The target is bacterial enterobactin synthase component D, an enzyme involved in making the iron-scavenging molecule enterobactin.

Target sequence: MTYEQLFGLFPDPSVYVLTSAVGDAALTYISEREAASIVDAVPKRRREFATARALAREGLERFFDLHDFNLLNDKNRAPIWPQGITGSLSHSSTRAWVALVDATYGTIGIDGENRNGLERRLWHLTLCDEEMAYLETLNTSIQERRALVIFSAKEALYKAQFPWTQRFVDFKAVQIRLDEGGSLQCILQKDISPLQSGFVARGRWSDETEVLTTVSIPSLSSMA

The starting binder is a helical miniprotein of 64 residues: MDEFYENLEEFLEEIVKELRDEGADQDEIEDYLRALFAVAESFFEDHGFDGEELEEIKRKVLSR

Here is the predicted structure of the unmutated complex.
Amino acid sequence: MTYEQLFGLFPDPSVYVLTSAVGDAALTYISEREAASIVDAVPKRRREFATARALAREGLERFFDLHDFNLLNDKNRAPIWPQGITGSLSHSSTRAWVALVDATYGTIGIDGENRNGLERRLWHLTLCDEEMAYLETLNTSIQERRALVIFSAKEALYKAQFPWTQRFVDFKAVQIRLDEGGSLQCILQKDISPLQSGFVARGRWSDETEVLTTVSIPSLSSMA
Amino acid sequence: MDEFYENLEEFLEEIVKELRDEGADQDEIEDYLRALFAVAESFFEDHGFDGEELEEIKRKVLSR
């Protein structure tokens, strides 16, 4: 399986990111235990799942010297990362990504999208007023694409916050602010214990070929 | 019990209520949910949901 390492997607250089095209080659790398949850899935879903798991296996071996690890899900559908390591998985119809870091740094989320944009009719269901106001300042030709970036950042935030809260965070409970230099902020609009309204998580975004967003939440002791 | 599933169901119920309050009929609401699930498909799959589970939740919230 061909894969590559990406750099500069997180402010902390100790976060490792691997990516690969979704494909059949990954099906031979995952274990039967990892594949158990997709035994009845259609071929496309099997390839997507297998590619993400193969990347995780490769990253754990390469960056943490951990071999033959089976990455399974817990009862809350979250990946069970090895002791001392945390990560995030994402896929689109064409690519998969894994981000890995030493758990002492905090938690992370990554999200990749290959759709053209987030349709305007979905904005009032998924975006807060501040986000829609921001989009209206942009050239209409890029508004739906930029809305997809905002949506992707909310998904990355969900993955980063879940280890702390164990809660579904609805889309409007978070305001995303994008900076043209490729940074982003995620601002909670509600208390989601132990995170409070006004809490800010930080990350990065790009929309070159595919939309890619990242979010980091440092350990709570370091956030004081 | 799966708190993610329960919270997602609750969230979708609120969306459906908002759409009905705006005057959308059942066919329009169904189309909005289809579009929303399409853009979030890979996210739900990353959390272990399959298409059958998502159709079940959609059917439950639409039946109200």

The site on the target spans helices, strands and loops. It includes nonpolar and aromatic residues such as L122, L125, F151, Y158 and F168, along with polar and charged ones such as R77, H91, R121 and K159. All structures and binding outcomes here come from computation, not experiment. Every swap is in the binder, and each mutant is compared with the baseline, the best design so far.

What happens when V39L and D46I are made together? Both lie in binder helix 2. V39 rests against target R115, L118 and F151, while D46 touches target S90, hydrogen-bonds to H91 and forms a salt bridge with K159.

Prediction: The mutant comes out behind. L39 keeps the same partners, but I46 merely leans on target K159. Losing the polar bonds is a likely cost, although the two swaps cannot be separated.

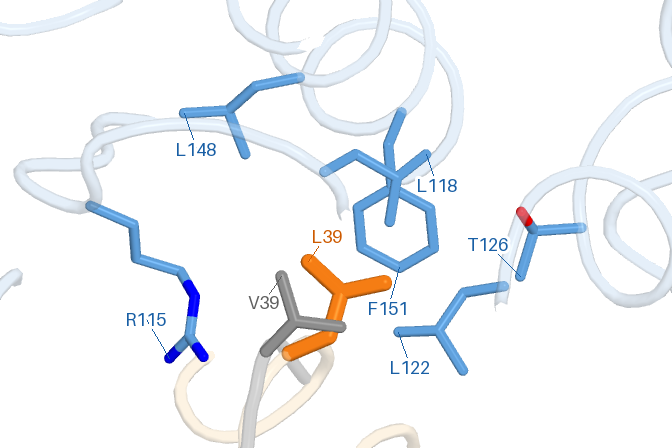
V39L near target R115, L118 and F151, with the old side chain gray, the new one orange and target residues blue. These views use one predicted model apiece and draw its polar contacts as dashes; a bond that most other predictions lack is treated as absent in the text.

How does the combination D2L, A40V and D46N fare? Binder D2, in the opening loop, pairs with target R77. A40 in helix 2 touches target F151, and D46 bonds to target H91 and K159.

Prediction: It falls far behind. V40 adds contact with target F171, but L2 has no steady partner and N46 only grazes its surroundings. Asparagine has aspartate's shape without its charge, so the lost salt bridges may outweigh the extra packing.

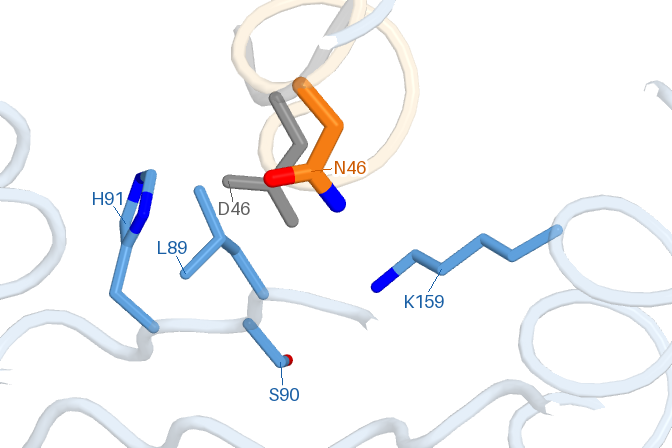
D46N beside target S90, H91 and K159.

In binder helix 2, D31 forms a salt bridge with target R121, and F43 lies against target E155, Y158 and K159. What do D31E and F43Q do?

Prediction: This mutant lands far behind, and the model cannot place it on the target with confidence. D31E preserves the charge, so replacing the large aromatic ring with a polar amide is the likelier cause, though neither swap is tested alone.

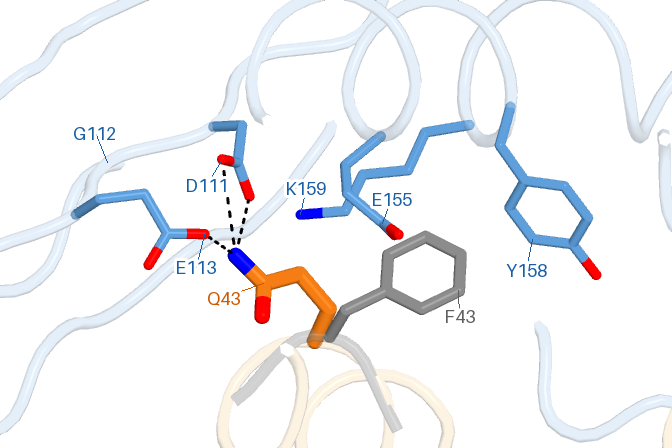
F43Q with target E155, Y158 and K159.

What about A38M, D46T and E53Y? Binder A38 in helix 2 brushes target R115, D46 bonds to target H91 and K159, and E53 in helix 3 pairs with target R77.

Prediction: The baseline stays ahead. M38 makes a backbone hydrogen bond with target R115, but T46 is left with faint contacts and Y53 with none that last. Short, uncharged threonine is probably a poor substitute for aspartate beside the target's lysine.

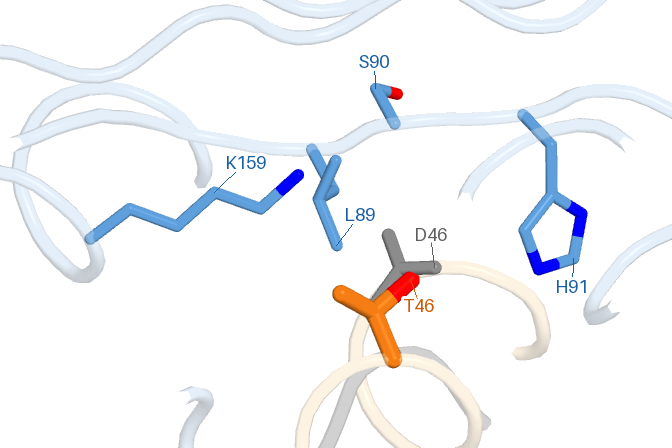
D46T near target L89, S90, H91 and K159.

Binder H47, at the end of helix 2, sits against target R77, Y158 and K159. How does H47M compare?

Prediction: It comes out ahead, and H47M is carried forward. M47 settles against target Y158 and F162, and binder F4 also reaches F162, although binder G48 loses its backbone bond to target R77. A flexible, nonpolar side chain seems to suit this aromatic patch better than histidine's polar ring.

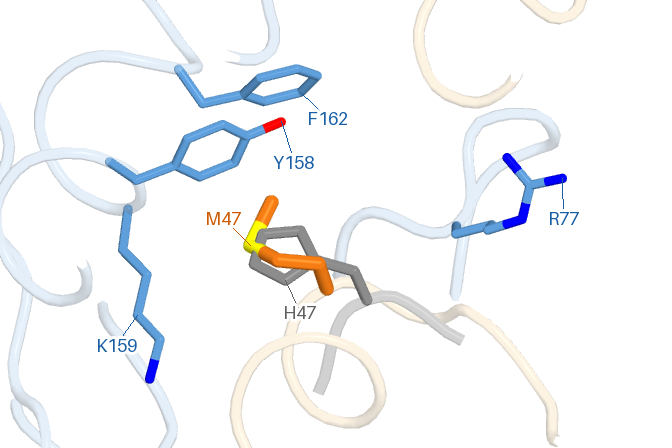
H47M among target R77, Y158, K159 and F162.

What follows from Y32F and L36P in binder helix 2? Y32 lies against target R121 and L125, while L36 lightly touches target L122, T126 and F171.

Prediction: The mutant ends up far behind and binds in a different modelled pose. F32 now meets target residues including L118, F151 and F171, and P36 meets Y158. Proline lacks the backbone hydrogen that a mid-helix residue normally donates, so it may distort the helix that carries much of the interface.

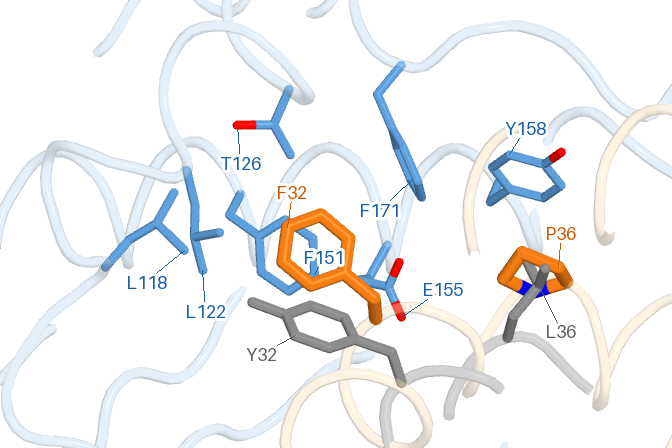
Y32F and L36P with target L118, L122, F151, Y158 and F171, the old binder overlaid on the new pose.

Binder A35 in helix 2 touches target L122. What is the effect of A35V?

Prediction: Valine comes out behind alanine. V35 touches target R121 as well as L122, but binder Y32 slips off R121 and binder E18 loses its salt bridge to target K172. The branched side chain may crowd its neighbours, and it also favors helices less.

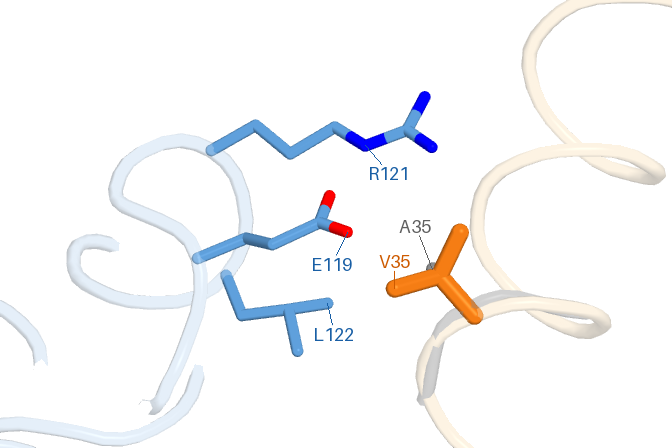
A35V beside target E119, R121 and L122.

Does E53Q alter the result? Binder E53 in helix 3 forms a salt bridge with target R77.

Prediction: The mutant comes out about level, and the baseline is kept. Q53 gives up the bridge and only skims target N76. That charge pair appears dispensable, perhaps because it is exposed to water.

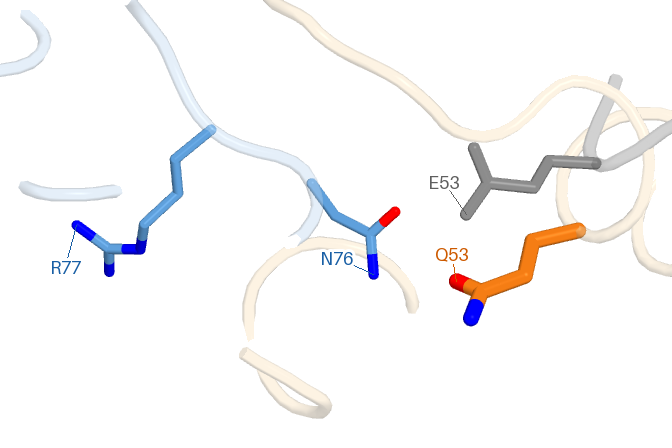
E53Q near target N76 and R77.

How do D31K, Y32V and V39D fare together in binder helix 2? D31 pairs with target R121, Y32 rests on target R121 and L125, and V39 contacts target R115, L118 and F151.

Prediction: They put the design far behind. K31 hardly reaches target R121, V32 keeps R121 but loses L125, and D39 sits near the like-charged target E113. Each change could contribute, since they break a salt bridge, shrink a contact and put an acid where nonpolar packing had been.

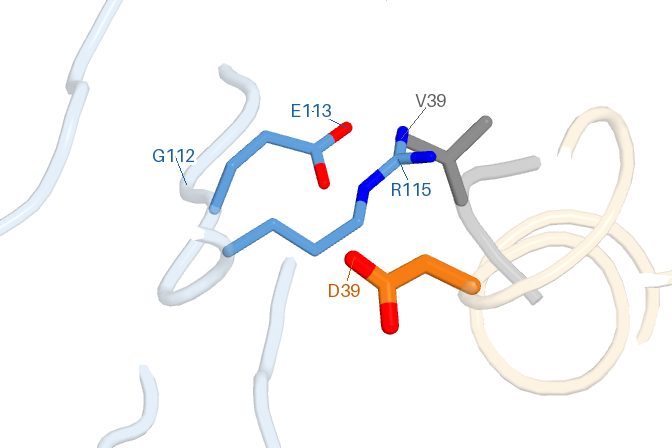
V39D with target G112, E113 and R115, the old binder overlaid on the new pose.

Binder E45 in helix 2 touches target R45, hydrogen-bonds to H91 and lies near the like-charged E48. Binder M47 rests on target Y158 and F162. What comes of E45S with M47W?

Prediction: The pair comes out behind. S45 hydrogen-bonds to target R45 and H91, and W47 extends its reach to target R77 and A78. However, binder F4 leaves target F162, and binder D46 loses its packing against target K159. Tryptophan's bulk may displace its neighbours, though the serine could share the blame.

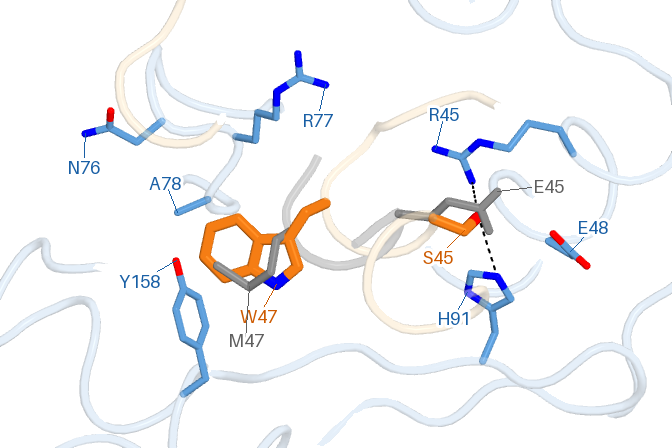
M47W and E45S with target R45, R77, A78, H91 and Y158.

Where do F4L, F44M and E45K leave the design? F4 in binder helix 1 touches target F162. In helix 2, F44 touches target F168, and E45 contacts target R45 and H91.

Prediction: They leave it far behind, with a shifted pose. L4 finds further partners in target N76, R77 and F168, but M44 has no steady contact and K45 scarcely meets target R45. Binder I15 also comes off target L125. The lost ring at position 44 and a positive charge facing arginine are both plausible causes.

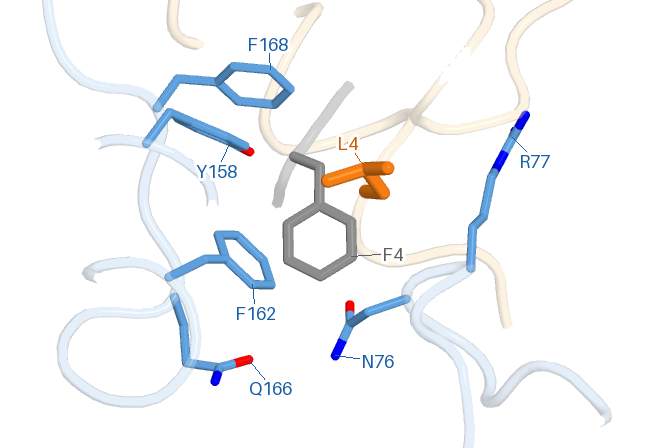
F4L near target N76, R77, F162 and F168.

Binder S42 in helix 2 sits against target H91 and hydrogen-bonds to its backbone. What does S42R do?

Prediction: This single swap comes out far behind. R42 keeps the bond, touches target S92 and gains a salt bridge with target E113. Elsewhere, binder helix 1 loses contacts with target L125, F162 and K172. The long side chain may lever the binder out of its fit, at a cost the new bridge cannot repay.

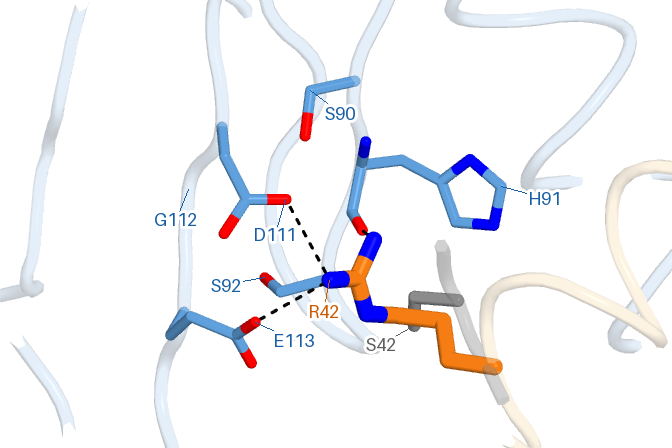
S42R beside target H91, S92 and E113.

In binder helix 1, E3 has no steady partner in the current baseline, and N7 touches target F168. How do E3Q and N7D compare?

Prediction: The mutant moves ahead, and both swaps join the baseline. Q3 rests against target R167, while D7 forms a salt bridge with R167 and a hydrogen bond to the backbone of F168. Moving the negative charge one helical turn along seems to align it with the arginine, though the credit belongs to the pair.

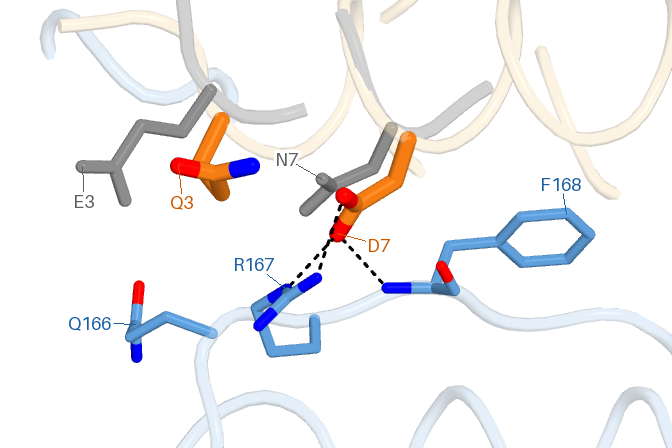
N7D and E3Q with target Q166, R167 and F168.

What results from E22F, D46Q and E53Q? Binder E22 in helix 1 hydrogen-bonds to target H124. D46 bonds to target H91 and K159, close to the acidic D111, and E53 pairs with target R77.

Prediction: The design drops far behind. F22 only grazes target H124, Q46 retains just a hydrogen bond to target K159, and Q53 has no lasting contact. Since E53Q alone made little difference earlier, suspicion falls on positions 22 and 46.

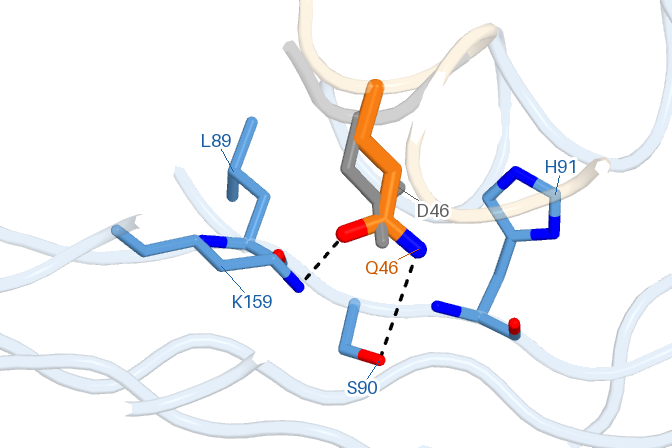
D46Q near target S90, H91 and K159.

How does binder helix 1 respond to F4P, E14N and E18Q? F4 lies against target F162 and F168, E14 has no steady partner, and E18 now just brushes target H124, L125 and K172.

Prediction: This mutant comes out ahead, and all three swaps are kept. P4 touches target N76 and F162, while N14 remains unpaired. Q18 lies against target L125 and hydrogen-bonds to the backbone of H124, something its amide can do as a donor. Proline is also easier to accommodate at the start of a helix than in its middle. Which swap matters most is unresolved.

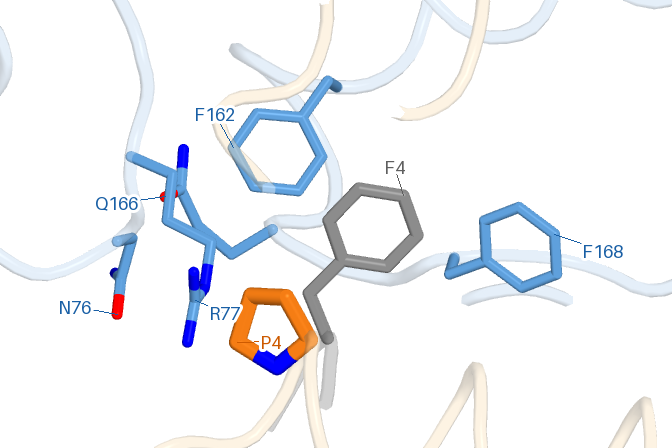
F4P with target N76, F162 and F168.

Binder L8 in helix 1 contacts target F168, and A35 in helix 2 contacts target L122. What happens with L8A and A35V?

Prediction: The mutant trails the baseline. A8 hardly reaches target F168, V35 still touches L122, and binder R34 comes near the like-charged target R121. A35V already fell behind alone, so the cost of trimming L8 is uncertain.

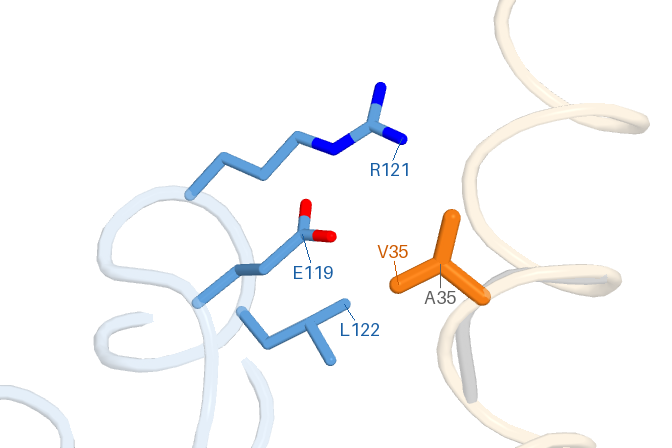
A35V next to target E119, R121 and L122.

What do Q26E and E45Q do in binder helix 2? Q26 has no steady partner, while E45 touches target R45, bonds to H91 and sits near E48.

Prediction: The result is essentially a tie, so neither swap is kept. E26 stays unpaired, and Q45 preserves the contacts with target R45 and H91 without the like-charge encounter. Position 45 does not appear to need a negative charge.

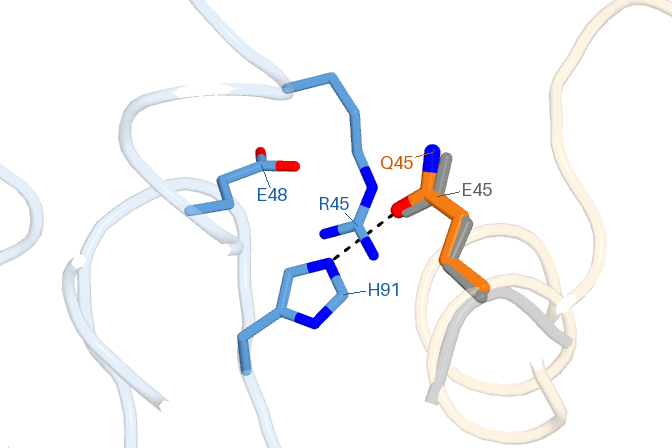
E45Q among target R45, E48 and H91.

The best design overall carries E3Q, F4P, N7D, E14N, E18Q and H47M. It comes out far ahead of the start in the prediction, with a confidently modelled interface.

Final sequence: MDQPYEDLEEFLENIVKQLRDEGADQDEIEDYLRALFAVAESFFEDMGFDGEELEEIKRKVLSR

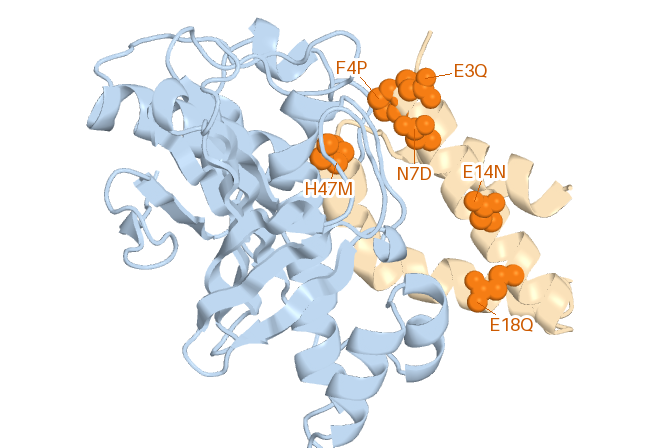
The final complex, with the target pale blue, the binder pale orange and side chains that differ from the start as orange spheres.

The predictions favor a binder whose helix 2 fits closely along the site. That means small residues at binder positions 35 and 42, facing target L122 and H91, and a flexible nonpolar methionine at 47 beside target Y158. Evidence from combined swaps also supports a nonpolar residue at 39 against target L118 and F151, an aromatic ring at 43 against target Y158, and aspartate at 46 bonding to target H91 and K159. Every mutant that replaces that aspartate falls behind, though always alongside other swaps.

In helix 1, the favored designs place an acid at binder position 7 for target R167 and an amide at 18 for the backbone of target H124, each introduced with other swaps. Binder L8, F11, I15 and L19 supply nonpolar contact with target F168, F171 and L125. The charges at binder positions 45 and 53 appear optional. The predictions argue against added bulk at 35 or 42 and, less directly, against tryptophan at 47, an acid at 39, lysine at 45 and proline in the middle of helix 2.